# Side-chain swaps in an antibody against a Campylobacter CZB domain-containing protein

The target was a CZB domain-containing protein from Campylobacter.

Target sequence: MNLKLSGYKAILYDKFENIPDHTSCRFGKWFSSSVKDLLADNKNVIEEVSQHHQNVHNSLLKVMDVVKNEHDIKAGIATLKDVENSSKYGFEILLQAIKAVRK

Starting antibody Fv, numbered sequentially along each chain: VH: QVQLVQSGAEVKKPGASVKVSCKASGYIFTQNYIHWVRQAPGQGLEWMGYIDTGDGSTEYNQKFKDRVTMTRDTSTSTVYMELSSLRSEDTAVYYCARSATSRSSLQYWGQGTLVTVSS VL: DVVMTQSPLSLPVTLGQPASISCRSSQSLLEDDGLSTLHWFQQRPGQSPRRLIYKASFRASGVPDRFSGSGSGTDFTLKISRVEAEDVGVYYCSQTTQSPLTFGGGTKVEIK

The two are predicted to dock like this:
């Protein structure tokens, strides 16, 4: 499932889905099992992508908290922007590293 | 479940300092605010300030700003409040409490720490 | 500073009867989202404060529906529709609209 969609559902419909741990989601499993070997020579990239991915999960949990427990839609929307930025930066770094490794 | 567990009661002499701890669990520590609120015996609630546990920035009630310091340790999920130059009127129960944003209400409260200042 | 004024200071009530507590702020607590950042807390004897109502009218999780809040801007009311023995304690309003955060002086609810 698209984790970012869960944040939009919370804001739009008050639907609060569970957010899995960042290592348990489909991206986390794929990254740790498949991508680490491909990019093994770039430990800084692996660490940076992992941090942005963790930030996606942490910010989604914050969206759930402020919308569900504080009725703060404005804060929820602002936090969802952080989700989108973390996702964008993580994938940009990952794609640049993949480009550098592949011809 | 969110829990805030505070350090035990303290007895201090005037002029001393006290440092009270507040250990948080059950949520992402760095995404929230910890406030300190005190209550003198038989009195109401008085806000002392907060710390943003994410970046460590603080905002203090001006009444206390020269005597209060709030810090956090992200590795132990613990906030500290230090009040210096203690006077007898600082005798109170000191509470830590969590808010989601700087403008949200205080949803979760610690059990309180009695600080007694006497000669 | 925003001054929060509660009335009455002491409220003896009969079990099963309604209770009403007033809170007035010296400045508007209305935010640009149309909600007021006014909150209500209960402190039972010997316990930490407990959040009852946030943003004037939203009931916190686990709070019985006999508690309700109303009001906007500067005038707010907490109502208990039918007082129970466990409702004894001191009730505080507070605002988070401006720093410093401030509390009302409290209303002591007791059974007569």
């Amino acid at each position: 499932m698209n984790l970012k969609l869960s944040g939009y559902k919370a804001i739009l419909y008050d639907k609060f889905e569970n957010i899995p741990d960042h290592t348990s989601c489909r991206f986390g499993k794929w990254f740790s099992s498949s991508v680490k070997d491909l990019l093994a020579d770039n430990k800084n990239v692996i660490e940076e992508v992992s941090q942005h991915h963790q930030n996606v999960h942490n910010s989604l949990l914050k969206v759930m908290d402020v919308v569900k427990n504080e009725h703060d839609i404005k804060a929820g929307i602002a936090t969802l922007k952080d989700v989108e930025n973390s996702s964008k930066y993580g994938f940009e770094i990952l794609l640049q590293a993949i480009k550098a490794v592949r011809k | 479940q969110v829990q805030l567990v505070q350090s035990g009661a303290e007895v201090k002499k005037p002029g001393a300092s006290v440092k009270v701890s507040c250990k948080a669990s059950g949520y992402i520590f760095t995404q929230n605010y910890i406030h300190w609120v005190r209550q003198a015996p038989g009195q109401g609630l008085e806000w002392m300030g907060y710390i943003d546990t994410g970046d460590g920035s603080t905002e203090y009630n001006q009444k206390f700003k020269d005597r209060v310091t709030m810090t956090r340790d992200t590795s132990t999920s613990t906030v500290y409040m230090e009040l210096s130059s203690l006077r007898s009127e600082d005798t109170a129960v000191y509470y830590c409490a969590r808010s989601a944003t700087s403008r949200s209400s205080l949803q979760y409260w610690g059990q309180g720490t009695l600080v007694t200042v006497s000669s | 500073d925003v001054v929060m004024t509660q009335s009455p200071l002491s409220l003896p009530v009969t079990l099963g009867q309604p209770a009403s507590i007033s809170c007035r702020s010296s400045q508007s607590l209305l935010e640009d989202d149309g909600l007021s950042t006014l909150h209500w807390f209960q402190q039972r004897p010997g316990q930490s404060p407990r959040r009852l109502i946030y943003k004037a009218s939203f009931r916190a999780s686990g709070v019985p529906d006999r508690f309700s809040g109303s009001g906007s801007g500067t005038d707010f009311t907490l109502k208990i529709s039918r007082v129970e023995a466990e409702d004894v304690g001191v009730y505080y309003c507070s605002q988070t609209t401006q720093s410093p955060l401030t509390f009302g002086g409290g209303t002591k609810v007791e059974i007569k």

All structures and binding outcomes here were predicted by computer, and none was measured.

## Trial 1: heavy S104N

The swap S104N, in heavy CDR-H3, was predicted to make the binder superior to the starting design. Heavy Ser104 had rested against target Glu70. Asparagine kept that contact and added a hydrogen bond to Asp72, in a target loop. Its amide extends farther than a serine hydroxyl and can donate to a carboxylate, so the extra reach probably explained the gain. This design became the running best.

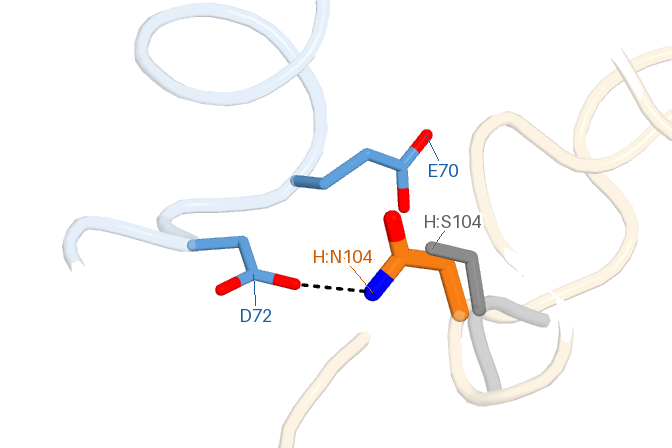
Heavy S104N beside target Glu70 and Asp72, with the old side chain in gray, the new one in orange and target residues in blue. Throughout, dashed lines are the polar contacts of just the one model drawn; the description keeps to bonds found in a majority of the models.

## Trial 2: heavy T101K and light D32E

The predicted effect of heavy T101K in CDR-H3 with light D32E in CDR-L1 was, in short, far worse binding. Heavy Thr101 had only grazed target Val66, Asp72 and Ala75, while light Asp32 had formed a salt bridge with target Lys74. The variant could not be placed confidently on the target. Lysine adds length and charge, and glutamate moves an existing charge farther out, but the damage could not be assigned to either. Both were dropped.

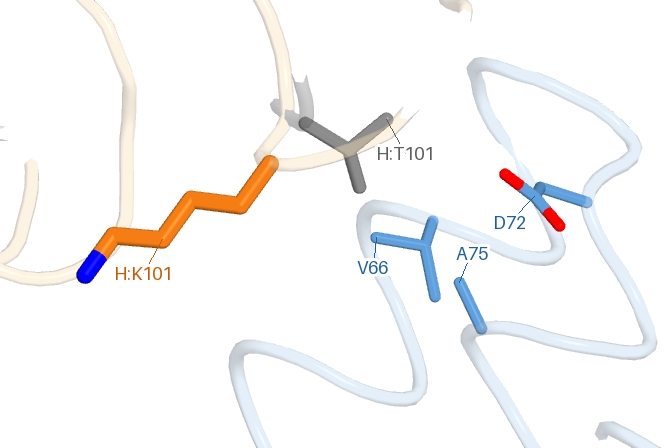
Heavy T101K near target Val66, Asp72 and Ala75, with the variant laid onto the earlier design's pose.

## Trial 3: heavy N32S and A100Y

Predicted affinity after heavy N32S in CDR-H1 and heavy A100Y in CDR-H3 turned out much lower. Both original residues had hydrogen-bonded to target Lys62, Ala100 through its backbone. No reliable binding arrangement emerged for the pair. Serine may have been too short, or tyrosine too bulky where the backbone came so near the target. Neither was kept.

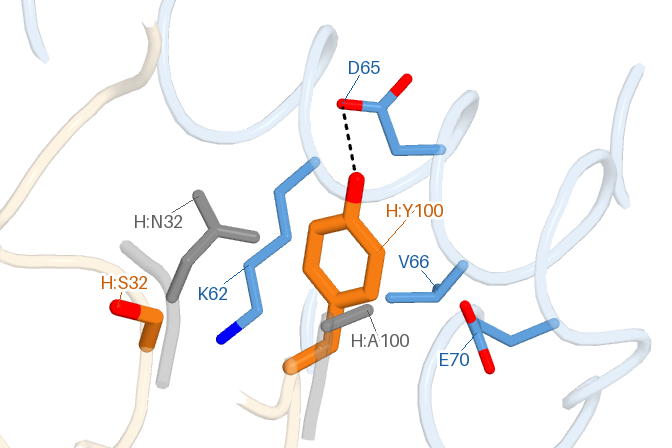
Heavy A100Y and N32S near target Lys62, Asp65, Val66 and Glu70.

## Trial 4: heavy Q107R

The swap Q107R altered heavy CDR-H3 and left the modelled grip about as it was. Heavy Gln107 had made only glancing contact with target Asp65, Asn69 and Glu70. Arginine formed a salt bridge with Asp65 and lay against Asn69, but heavy Asn32 lost its hydrogen bond to target Lys62. Gain and loss may have cancelled, a reminder to judge a new salt bridge along with the rest of the interface. Glutamine stayed.

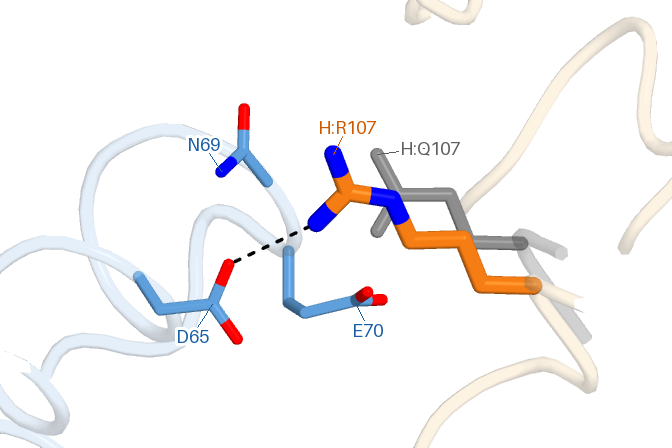
Heavy Q107R beside target Asp65, Asn69 and Glu70.

## Trial 5: heavy I28L and light Y54R

Heavy I28L in CDR-H1, with Y54R in the light framework, gave what was predicted to be a far poorer binder than the running best. Heavy Ile28 had leaned on target Asn58, and light Tyr54 on target Asn69 and Glu70. The variant's position on the target was too uncertain to read contacts from. Replacing a ring with a flexible, charged chain was the more drastic chemistry, but this trial could not separate the swaps. Both were discarded.

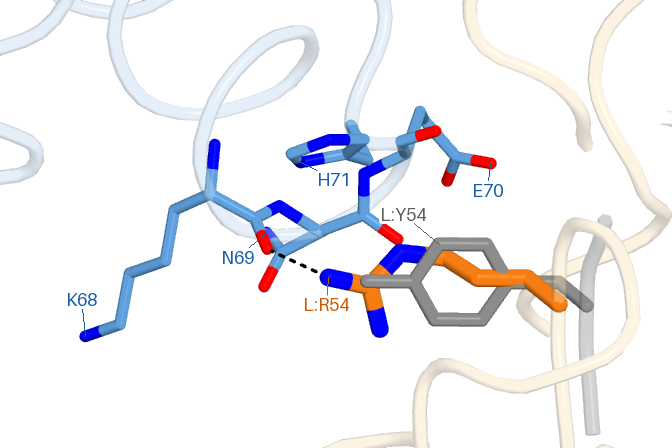
Light Y54R near target Lys68, Asn69, Glu70 and His71.

## Trial 6: light F58S

For binding the target, F58S in light CDR-L2 was predicted to make the binder inferior to the running best. Light Phe58 had packed against His71 in the target's loop. Serine hydrogen-bonded to that histidine instead, and light Tyr54 gained a hydrogen bond to the backbone of target Asn69. These polar contacts apparently did not repay the loss of a broad aromatic surface. Phenylalanine was retained.

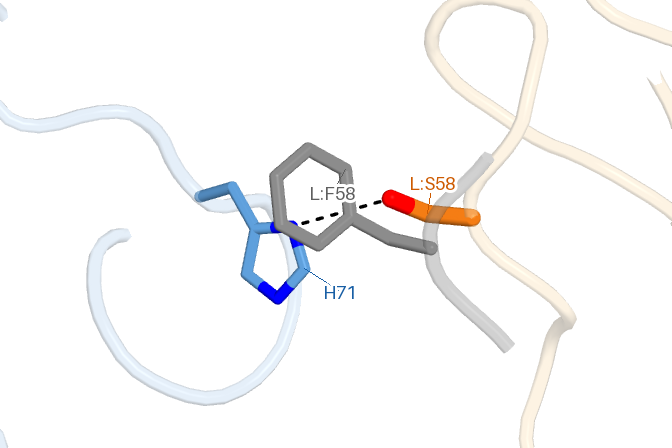
Light F58S beside target His71.

## Trial 7: heavy N32Y

In a word, the prediction for N32Y in heavy CDR-H1 was better. Heavy Asn32 had offered a hydrogen bond to target Lys62. Tyrosine packed against both Lys62 and Asp65, which lie about a turn apart on a target helix, and hydrogen-bonded to Asp65. A ring can lie along the hydrocarbon stem of a lysine while its hydroxyl meets a carboxylate, and that dual role probably accounted for the improvement. N32Y joined S104N in the running best.

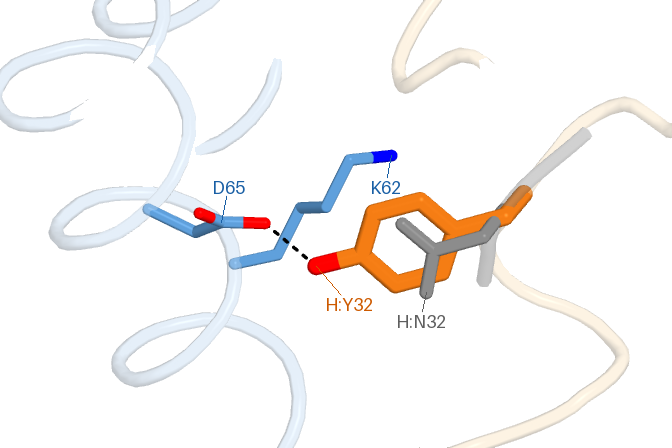
Heavy N32Y beside target Lys62 and Asp65.

## Trial 8: heavy I28T and Q107L

Computed affinity following heavy I28T in CDR-H1 and heavy Q107L in CDR-H3 came out higher. Threonine, branched like isoleucine but smaller and more polar, preserved the packing on target Asn58. Leucine settled against target Asn69, which glutamine had only brushed. Meanwhile, heavy Gln31 moved its hydrogen bond from the backbone of Asn58 to target Ser59.

Closer packing at heavy 107 or the adjustment in CDR-H1 could have helped, and neither swap could be credited separately. Both were carried into the new running best.

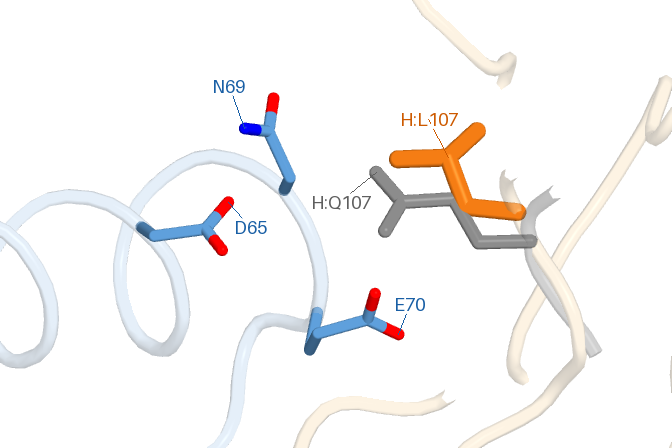
Heavy Q107L near target Asp65, Asn69 and Glu70.

## Trial 9: light D32S

With D32S in light CDR-L1, the predicted hold on the target stayed roughly the same. Light Asp32 had been paired with target Lys74, whereas the short, neutral serine scarcely reached it. The salt bridge therefore seemed to contribute little, perhaps because charged groups give up favorable contacts with water in order to pair. The running best kept aspartate.

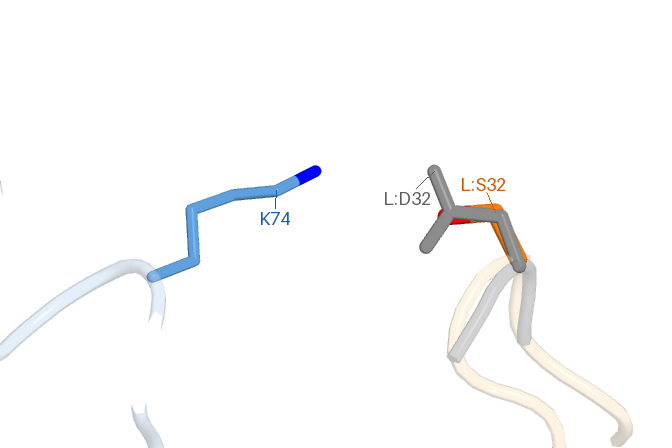
Light D32S near target Lys74.

## Trial 10: light D32Y and K55Y

Light D32Y in CDR-L1 together with light K55Y in CDR-L2 yielded a binder expected to be much poorer than the running best. Light Tyr32 lost the salt bridge to target Lys74 and found no lasting contact. Light Lys55 had hydrogen-bonded to the backbone of target Glu70 and His71, whereas Tyr55 bonded to Asp72 and packed against Asp72 and Lys74.

The binder also shifted on the target. Heavy Arg98 gained a salt bridge to Glu70, and heavy Thr101 and Leu107 found new packing. However, heavy Gln31, Tyr32 and Asn104 lost their packing on target Lys62, Asp65 and Glu70, respectively. Since the Lys74 bridge had seemed dispensable, the added bulk or the loss of Lys55's backbone bonds was the likelier cause. Neither swap was adopted.

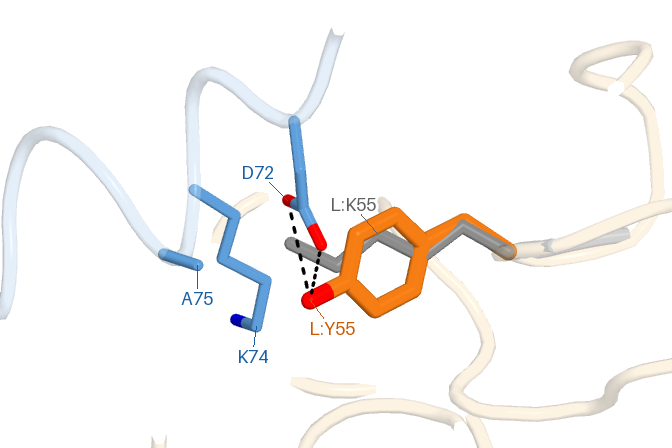
Light K55Y near target Asp72, Lys74 and Ala75, with the old binder laid onto the new pose.

## Trial 11: heavy Y32N and light L101F

Heavy Y32N in CDR-H1 and light L101F in CDR-L3 were predicted to leave the binder far inferior to the running best. The first removed the tyrosine that engaged target Lys62 and Asp65, and the second enlarged a residue with no consistent target contact. No convincing complex was obtained. Trial 7 suggested a cost for returning to asparagine, but earlier designs with it had still docked, so light Phe101 may have contributed indirectly. Both swaps were dropped.

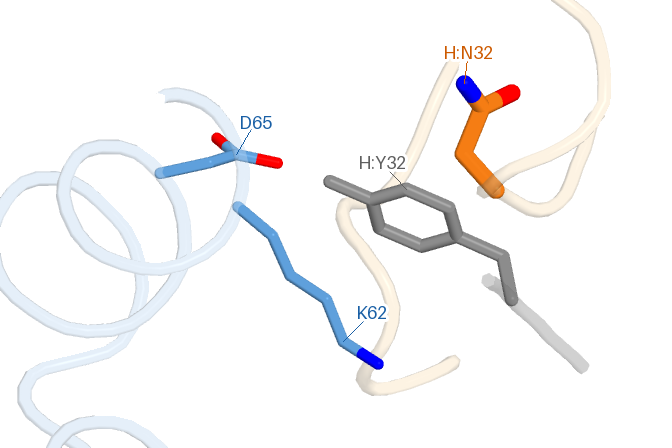
Heavy Y32N near target Lys62 and Asp65.

## Trial 12: light Y54R

Summed up briefly, the prediction for Y54R alone in the light framework was far worse. In the running best, light Tyr54 packed on target Asn69 and Glu70 and hydrogen-bonded to the backbone of Lys68. Arginine kept the packing but bonded to the backbone of Asn69 and Glu70 instead. Light Lys55 lost its own bond to the Glu70 backbone, and heavy Gln31 lost its bond to target Ser59.

A positive charge near a glutamate looked reasonable, but the flexible chain seemed to disturb its neighbors where the rigid ring had fitted. This swap might also have been enough to explain trial 5. Tyrosine stayed.

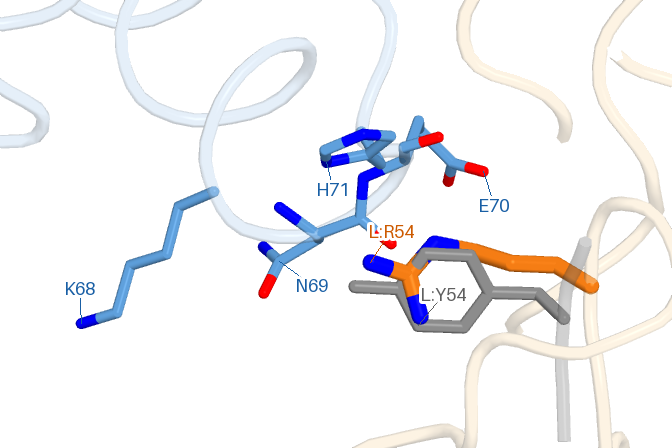
Light Y54R beside target Lys68, Asn69, Glu70 and His71.

## Trial 13: light Y54L

Modelled affinity after light Y54L, at the same framework position, was much lower. Of tyrosine's contacts, leucine retained only the packing on target Glu70. Light Arg51 lost its salt bridge to Glu70 and its hydrogen bond to the Asn69 backbone, and light Lys55 let go of the Glu70 backbone. Heavy Leu107 gained packing on Glu70, apparently to little effect.

Neither a charged nor an aliphatic replacement had served, which suggested that tyrosine's ring and hydroxyl helped organize the surrounding contacts. The running best was unchanged.

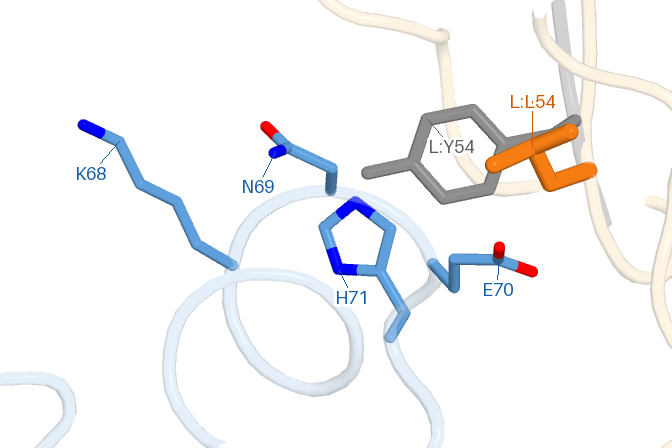
Light Y54L beside target Lys68, Asn69, Glu70 and His71.

## Trial 14: heavy Y32D

The swap Y32D changed heavy CDR-H1 and greatly loosened the predicted grip. Aspartate made no stable contact where tyrosine had engaged target Lys62 and Asp65. Heavy Gln31 lost its bond to Ser59 and its packing on Lys62, and heavy Ala100 lost its backbone bond to Lys62. Heavy Ser105 did gain a hydrogen bond to target Glu70. Although aspartate could in principle pair with Lys62, it was probably too short and may have been repelled by Asp65. It was not kept.

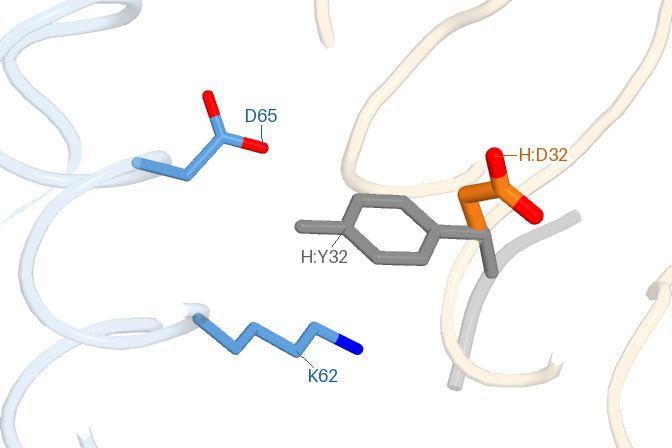
Heavy Y32D near target Lys62 and Asp65.

## Trial 15: heavy Y32L

Heavy Y32L in CDR-H1 produced what was computed to be a far weaker binder than the running best. Leucine likewise failed to hold either target Lys62 or Asp65. Heavy Gln31 lost its hydrogen bonds to Ser59 and Lys62, and light Tyr54 lost its bond to the target's Lys68 backbone, while heavy Ser105 again bonded to Glu70. Since a neutral residue fared badly too, charge alone could not explain the position's preferences. It seemed to reward tyrosine's reach, flat face and polar tip together. Tyrosine remained.

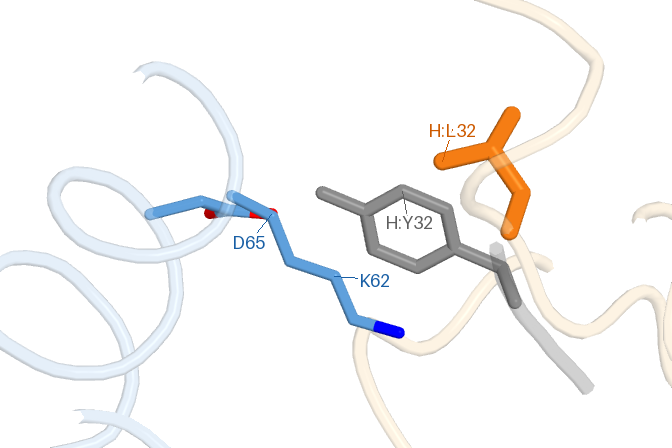
Heavy Y32L near target Lys62 and Asp65.

## Trial 16: light F58S

Applied to the current running best, F58S in light CDR-L2 was predicted to make binding far inferior. Serine gave up the packing on target His71 and, unlike in trial 6, formed no lasting contact. Light Tyr54 picked up packing on His71 but lost its Lys68 backbone bond and its packing on Asn69. Heavy Asn104 exchanged packing on target Glu70 for a hydrogen bond. Removing the ring may have drawn Tyr54 away from its usual partners. In both backgrounds the predictions preferred phenylalanine, and it stayed.

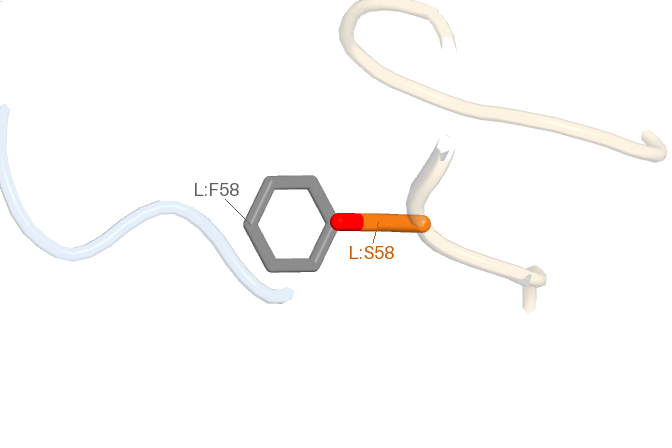
Light F58S, with the old binder laid onto the new pose and no target residue close enough to be drawn.

## The resulting design

The best design overall came from trial 8. It carried heavy I28T, N32Y, S104N and Q107L, with the light chain unchanged. It was predicted to bind far better than the start, although its modelled interface was only moderately confident.

Final sequence: VH: QVQLVQSGAEVKKPGASVKVSCKASGYTFTQYYIHWVRQAPGQGLEWMGYIDTGDGSTEYNQKFKDRVTMTRDTSTSTVYMELSSLRSEDTAVYYCARSATSRNSLLYWGQGTLVTVSS VL: DVVMTQSPLSLPVTLGQPASISCRSSQSLLEDDGLSTLHWFQQRPGQSPRRLIYKASFRASGVPDRFSGSGSGTDFTLKISRVEAEDVGVYYCSQTTQSPLTFGGGTKVEIK

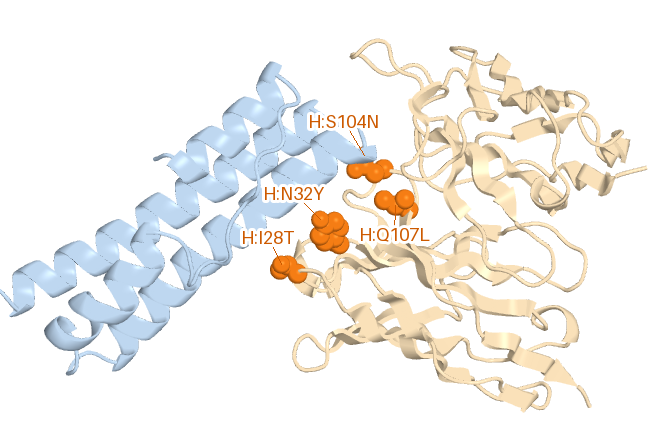
The whole final complex, with the target in pale blue, the binder in pale orange and side chains that differ from the start as orange spheres.

## What this target wants from a binder

Along the target's helix, the predictions favor tyrosine at heavy 32, packing on Lys62 and Asp65 and bonding to Asp65. Heavy Gln31, Arg98 and the backbone of Ala100 support the same patch. Asparagine at heavy 104 is favored for reaching target Asp72. Threonine at heavy 28 and leucine at heavy 107, against target Asn58 and Asn69, are favored as a pair.

From target Lys68 to His71, the predictions favor keeping the light chain's aromatic residues, Tyr54 over Asn69 and Glu70 and Phe58 against His71. Light Arg51 and Lys55 supply hydrogen bonds to the target backbone there, though neither was varied alone. The salt bridge from light Asp32 to target Lys74 appears optional.

The predictions argue against replacing heavy Tyr32, light Tyr54 or light Phe58 with the non-aromatic side chains tried, and against choosing a residue merely because an opposite charge is nearby. Bulkier residues at heavy 100 and 101 and at light 32, 55 and 101 deserve caution, though they were tried only in pairs of swaps. Even on this highly polar surface, the predictions favor well-seated aromatic rings backed by hydrogen bonds over additional salt bridges.